User: The target is a uracil-DNA glycosylase-like domain-containing protein from Verrucomicrobiota.

Target sequence: MKKKKIETHKIGLVGQAPSRRGDPRKPLAGPNGQKIARLAGLNYDELIACRRRHLNTHYNGKRGKGYAFDHAKGKVKAADILLDWRVERIVLLGKNVARCFGFCDLPFLAEISVYGRRFLIFPHPSSINRWWNERRNERRARQLLQRFLRLGE

Starting minibinder: NEKAIEEFKEMIRNAKTDEEKERGVQSLLWFLALNIKDEDERRKVTRVLMGLLRENLDTENGRKLLALLERKEAEGKLGSDEAIDEAFEIFQ

Backbone model:
């Protein structure tokens, strides 16, 4: 299907932390980012043109069945993002990321308009995230992500 | 939140330039807006910010912000959305 041009300069993507083998200088350029691009209908160049940042700058290892996350540093980085970024739409990848922006206890796929920006709380794209195992979840997430990225102007 | 506040304190105290210190202050304002919803807690964190301004930053914007926050405290408005919005305007 022919997709409309997306205004990538108005879009930000916020991840939790780089993977163990991820390049910290290229956030969301690896498999997690490629999954987001596939869901969004973006090619690689469009993905890389979006503003992108992880809330933790380094891989912190594993905790239980997930990955360790430094919430204090994440909250500092979330504040820095709002100070630095001029994007209009921001995708928050995971509940830990959303919590750092003050969006506690909101469901995945919730949309929030605050601070002059629109936010989408999106499930973390990691292959270990069982949320993606339900087909209806993936279909709804794909639909909402594509709509969110093409909202407004 | 307490750990994040300590990170901001160290960032501002250890900054080498007035520009870096002002950036840290603005980032702390965003943290306050994002993460501190309770007005009593906002007043406490804003008082921490005021202490940091007194101890670490003697710029025109820093003095304006401190004066603004002192006025808001005297008016009983330190934890209010109005106070936070006006604080952001100091830097823009």
């Amino acid at each position: 299907m022919k997709k409309k041009k997306i205004e990538t300069h108005k879009i930000g993507l916020v991840g939790q932390a780089p993977s163990r083998r991820g390049d910290p200088r290229k956030p969301l350029a690896g498999p997690n980012g490629q999954k987001i691009a596939r869901l969004a209908g973006l090619n690689y160049d469009e993905l890389i043109a979006c503003r992108r940042r992880h809330l933790n700058t380094h891989y912190n290892g594993k905790r239980g069945k997930g990955y360790a996350f430094d919430h204090a540093k994440g909250k500092v980085k979330a504040a820095d993002i709002l100070l630095d970024w001029r994007v209009e739409r921001i995708v928050l990848l995971g509940k830990n990321v959303a919590r750092c922006f003050g969006f506690c206890d909101l469901p995945f796929l919730a949309e929030i308009s605050v601070y002059g920006r629109r936010f989408l709380i999106f499930p973390h794209p990691s292959s270990i995230n069982r949320w993606w195992n339900e087909r209806r979840n993936e279909r709804r997430a794909r639909q909402l992500l594509q709509r969110f990225l093409r909202l407004g102007e | 939140n307490e750990k994040a506040i300590e990170e901001f304190k160290e960032m501002i105290r250890n900054a080498k330039t007035d520009e870096e210190k002002e950036r840290g202050v603005q980032s702390l304002l965003w943290f306050l807006a994002l993460n501190i919803k309770d007005e009593d807690e906002r007043r406490k964190v804003t008082r921490v910010l005021m202490g940091l301004l007194r101890e670490n930053l003697d710029t025109e914007n820093g003095r304006k912000l401190l004066a603004l926050l002192e006025r808001k405290e005297a008016e009983g408005k330190l934890g209010s959305d109005e106070a936070i919005d006006e604080a952001f305007e100091i830097f823009q």

Advisor: The structures and binding effects discussed here all come from prediction, not measurement.

User: My colleague expects the binder's N1T mutant to bind more poorly than the starting design. Is that true?

Advisor: Yes, it is predicted to bind more poorly. N1, in a loop at the start of the binder, hydrogen bonds to the target's K75, whereas threonine makes no lasting contact. Its shorter side chain may not reach the lysine. The starting design remains the parent, on which the next edit is made.

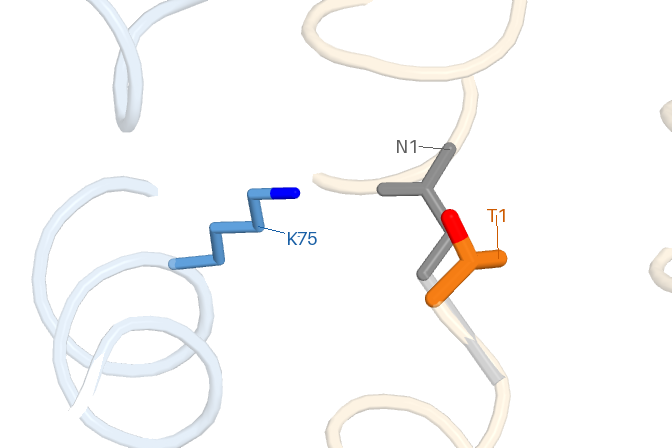
N1T beside target K75, with the old side chain in gray, the new one in orange and target residues in blue. These views use one predicted model apiece and draw its polar contacts as dashes; only those that persist from model to model count as bonds in the text.

User: Briefly: W30R and binding?

Advisor: Impairs it severely, by prediction. W30, on the binder's second helix, lies against target A79, L82, L83 and Y115. With arginine the binder cannot be placed reliably, so its new contacts are unknown. A flexible, charged side chain is probably a poor substitute for a broad ring on this hydrophobic patch.

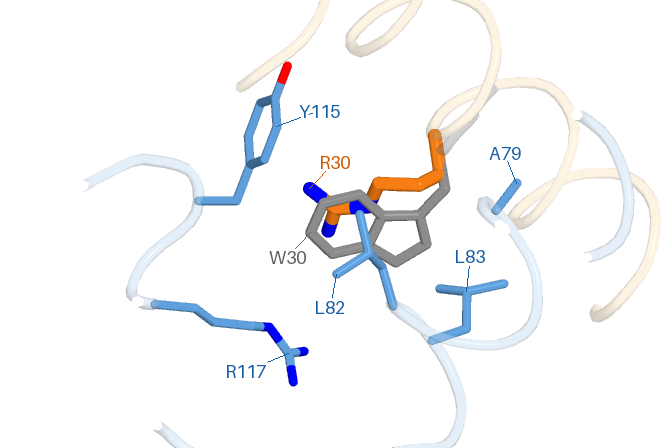
W30R with target A79, L82, L83, Y115 and R117.

User: Tag the E7M mutant with one of: better, worse, tie.

Advisor: Better, as modelled. E7, on the binder's first helix, forms a salt bridge with target K73 and rests against V76. Methionine gives up the charge pair but lies along target A72, K73 and V76. The wider nonpolar contact seems to outweigh the salt bridge, and this mutant becomes the parent.

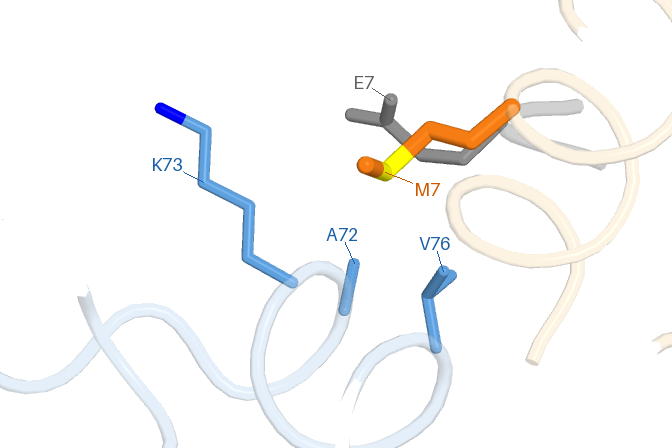
E7M with target A72, K73 and V76.

User: Tighter or looser binding after N1R?

Advisor: Much looser, the prediction says. Like threonine, arginine loses the hydrogen bond to target K75 and finds no stable replacement. Length alone therefore does not rescue this position, and asparagine's amide may be what counts. A positive charge near the lysine could add a further penalty.

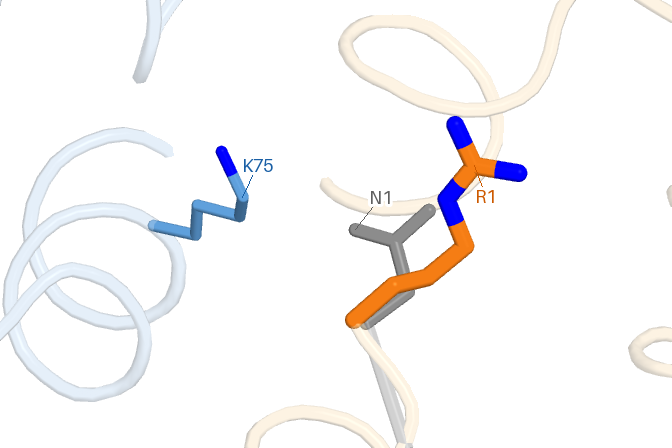
N1R beside target K75.

User: Which direction does the affinity for the target move with A4I?

Advisor: Sharply downward in the prediction. A4, on the binder's first helix, sits against target A72. Isoleucine touches both A72 and K75, but binder N1 loses its hydrogen bond to K75, M7 leaves A72, and N35 no longer rests on K75. The added bulk seems to push its neighbors off the target.

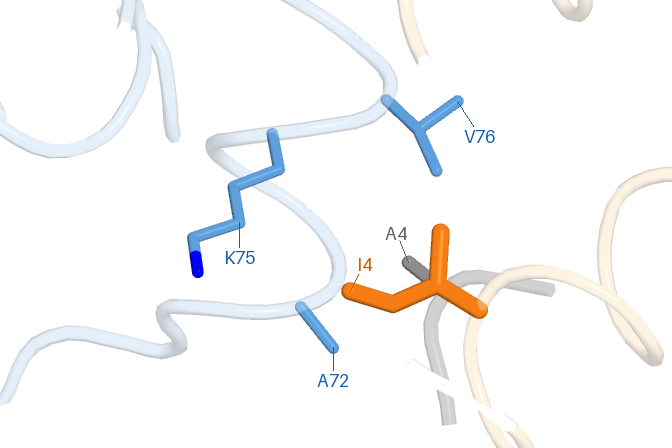
A4I with target A72, K75 and V76.

User: Is F31L predicted to bind more poorly than the parent, as my colleague thinks?

Advisor: Yes, predicted binding is far weaker. Both side chains reach from the binder's second helix to target K75, but the surroundings shift. Binder S27 and A33 lose their hydrogen bonds to target D80 and Y115, and binder L34 leaves A78.

New contacts from binder F8 to A79 and A33 to Y115, plus a salt bridge from R23 to D80, do not compensate. The flat ring may help set how the helix sits.

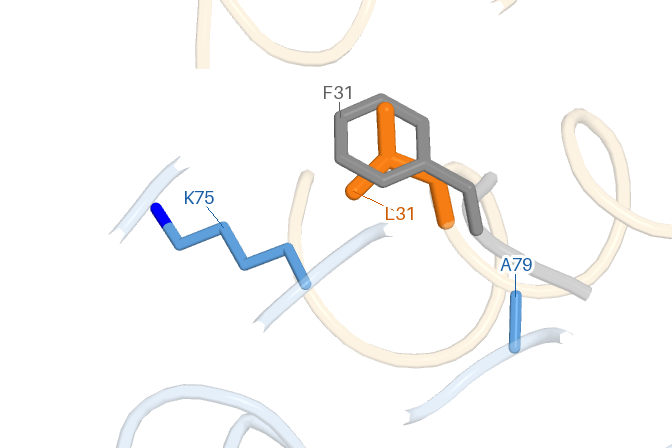
F31L with target K75 and A79.

User: In short, what does N35L do to binding?

Advisor: Impairs it, as computed. N35, on the binder's second helix, touches target K75 and hydrogen bonds to the backbone of C100. Leucine touches target K75, C100, F101 and G102 but cannot make that bond.

Binder L34 also loses target A78 and F101, A33 trades its hydrogen bond to Y115 for simple contact, and binder F8 gains A79. The amide probably anchors this end of the helix in a way that extra nonpolar surface cannot.

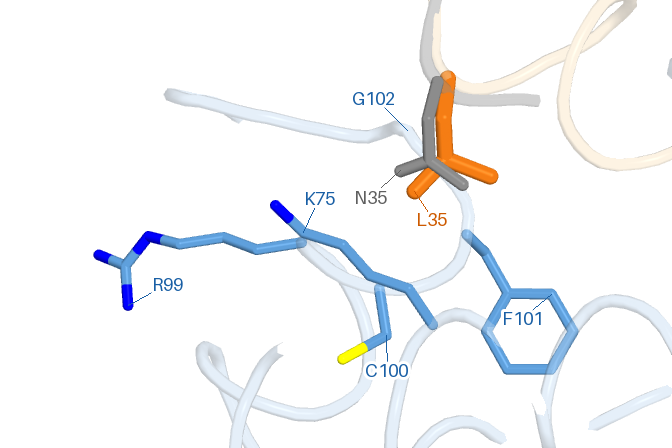
N35L with target K75, R99, C100, F101 and G102.

User: Better, worse or tie for M11R?

Advisor: Better, by prediction. M11, on the binder's first helix, only grazes target V76, while arginine forms a salt bridge with target D80. A long, positive side chain appears to put an underused position to work. The parent now carries E7M+M11R.

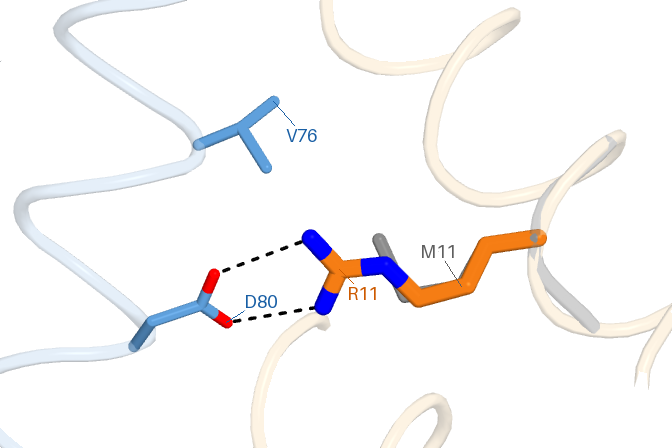
M11R with target V76 and D80.

User: Is binding tighter or looser with L34I?

Advisor: Neither, really, in the model. From the binder's second helix, leucine and isoleucine both contact target A78, L82, F101 and Y115. This hydrophobic site apparently accepts either branching pattern. The parent keeps L34.

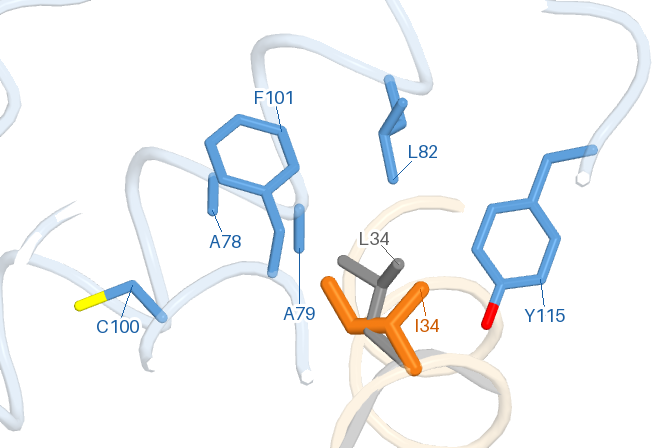
L34I with target A78, A79, L82, C100, F101 and Y115.

User: Which way does affinity move with E55K?

Advisor: Nowhere; predicted affinity stays about level. Position 55 is on the binder's third helix, and neither residue holds a contact with the target, which probably explains why reversing the charge matters so little. E55 stays.

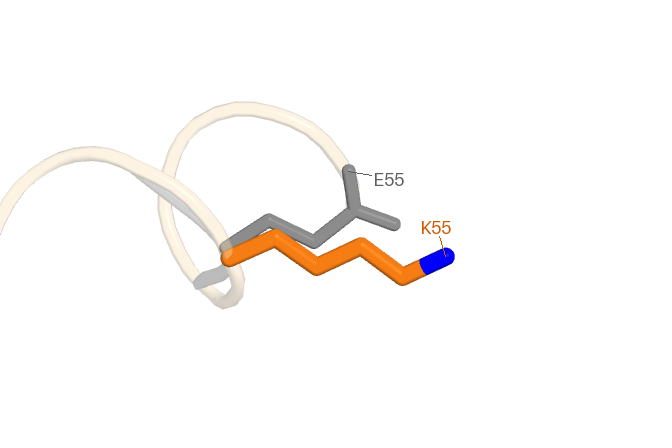
E55K, with no target residue near enough to draw.

User: My colleague expects F8K to bind more poorly than the parent. What is your opinion?

Advisor: The prediction agrees, by a wide margin. F8, on the binder's first helix, rests against target V76. Lysine keeps that contact, hydrogen bonds to the V76 backbone and forms a salt bridge with target D80. Binder K3 and L34 also gain contacts with A72 and A79, respectively.

These gains do not explain the result. Perhaps the ring supports the binder's own packing, or lysine is costly to remove from water here.

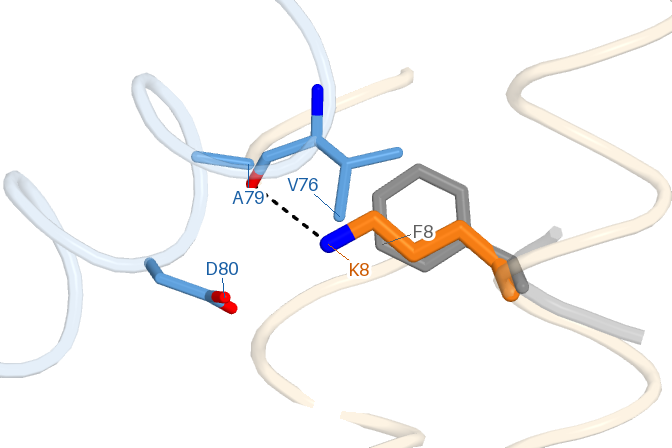
F8K with target V76, A79 and D80.

User: Briefly: Q26M and binding?

Advisor: No appreciable effect is predicted. Glutamine and methionine both lean from the binder's second helix onto target L83, so the more hydrophobic side chain finds no new partner. The parent keeps Q26.

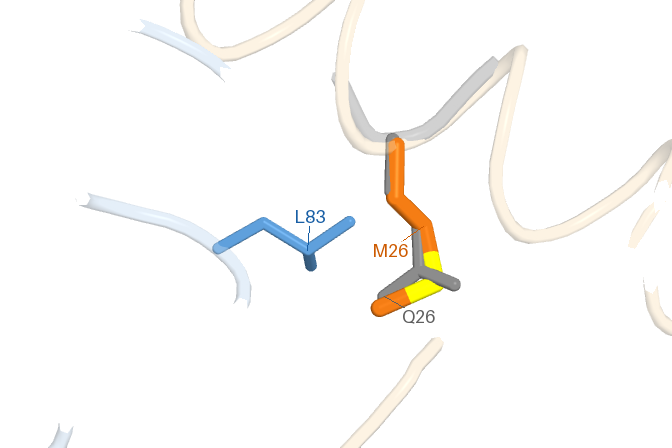
Q26M beside target L83.

User: How would you tag R11L: better, worse or tie?

Advisor: Worse, as modelled. Leucine removes the salt bridge to target D80 and makes no persistent contact itself, although binder K3 gains one with A72. Together with the earlier methionine, this suggests that position 11 benefits from charge pairing more than from nonpolar bulk. R11 stays.

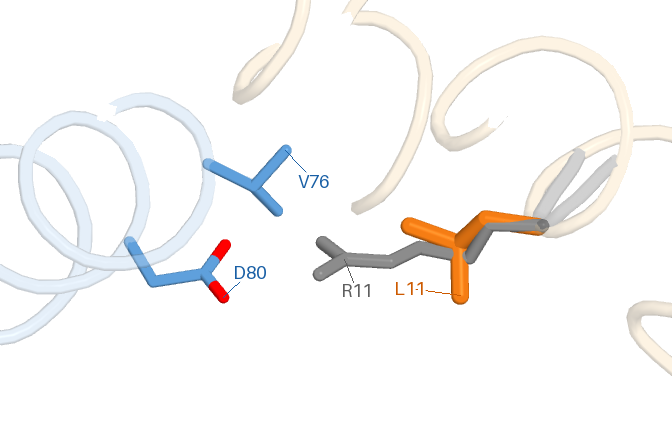
R11L with target V76 and D80.

User: Tighter or looser after A4L?

Advisor: Looser, by prediction. Leucine still touches target A72, but binder M7 loses that contact, and the hydrogen bonds from binder N1 to K75 and from N35 to the C100 backbone disappear. As with isoleucine, a larger residue seems to unsettle the contacts around it.

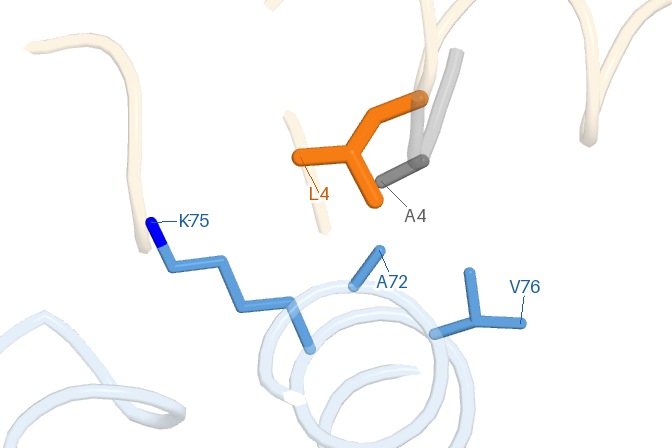
A4L with target A72, K75 and V76.

User: Where does affinity go with T46V?

Advisor: It is predicted to stay about where it is. Neither residue at this position on the binder's third helix engages the target. Binder N35 loses its hydrogen bond to the target's C100 backbone without evident cost, so that bond alone probably does not account for the N35L result. T46 is retained.

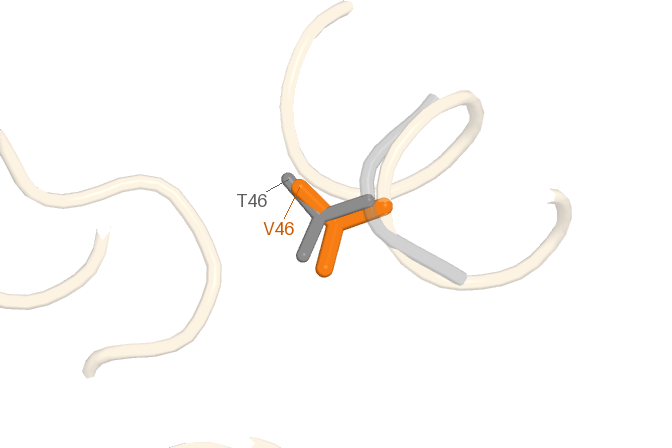
T46V, with no target residue within drawing range.

User: Is my colleague justified in expecting poorer binding from V45A?

Advisor: No, computed binding is comparable. V45 also lies on the binder's third helix without a lasting target contact, and alanine makes none either. Trimming it seems to leave the interface alone, and the parent is unchanged.

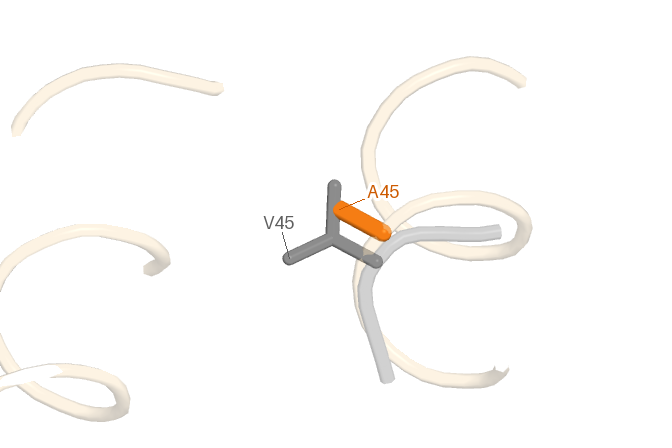
V45A, with no target residue close enough to show.

User: A33H and binding?

Advisor: Essentially no predicted effect. A33, on the binder's second helix, hydrogen bonds through its backbone to target Y115. Histidine rests against that tyrosine instead, and the two interactions may be of similar worth. A33 stays.

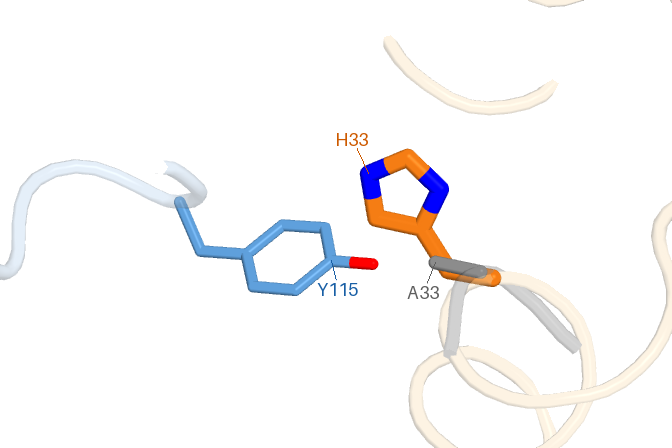
A33H beside target Y115.

User: Tag R23H as better, worse or tie.

Advisor: A predicted tie. R23, on the binder's second helix, touches target L83 and forms a salt bridge with D84. Histidine keeps the L83 contact and hydrogen bonds to D84. Binder S27 gains a hydrogen bond to the target's D80 backbone, while N35 loses its bond to C100. These exchanges appear to balance, and the parent keeps R23.

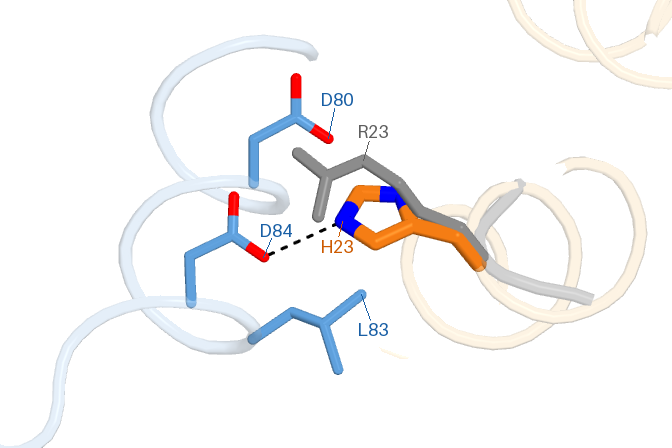
R23H with target D80, L83 and D84.

User: Which design comes out best overall, and what does this target want from a binder?

Advisor: The best is E7M+M11R, which is predicted to bind far better than the starting design and has a confidently modelled interface.

Final sequence: NEKAIEMFKERIRNAKTDEEKERGVQSLLWFLALNIKDEDERRKVTRVLMGLLRENLDTENGRKLLALLERKEAEGKLGSDEAIDEAFEIFQ

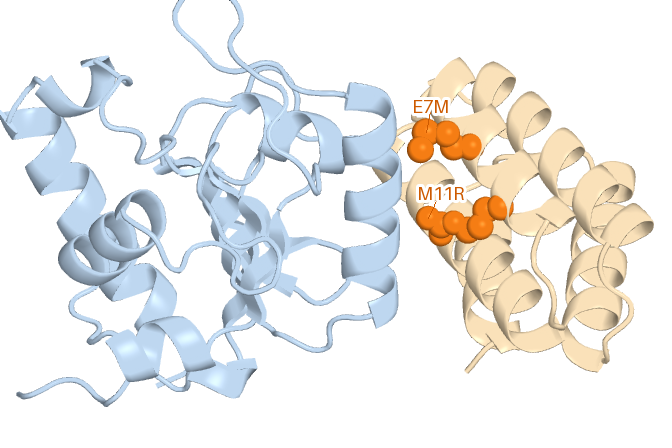
The whole final complex, with the target in pale blue, the binder in pale orange and the E7M+M11R side chains as orange spheres.

The predictions favor a hydrophobic center on the binder's second helix. W30 covers target A79, L82, L83 and Y115, F31 lies against K75, and either leucine or isoleucine at 34 meets A78, L82, F101 and Y115. On the first helix, they favor a small alanine at 4 against target A72, methionine at 7 along A72, K73 and V76, and phenylalanine at 8 beside V76.

Around that center, they favor polar partners: binder N1 for target K75, R11 for D80, and N35 beside K75 and C100. Binder S27 also hydrogen bonds to D80, though no edit tests it. Binder positions 23, 26 and 33 tolerate the substitutions tried, as do 45, 46 and 55 away from the interface, all without predicted gain.

The predictions argue against bulk at binder position 4, positive side chains in place of the rings at 8 and 30, leucine at 11, 31 or 35, and threonine or arginine at 1. They favor adding contacts where the existing ones can stay in place, as with the nonpolar reach of M7 and the positive charge of R11.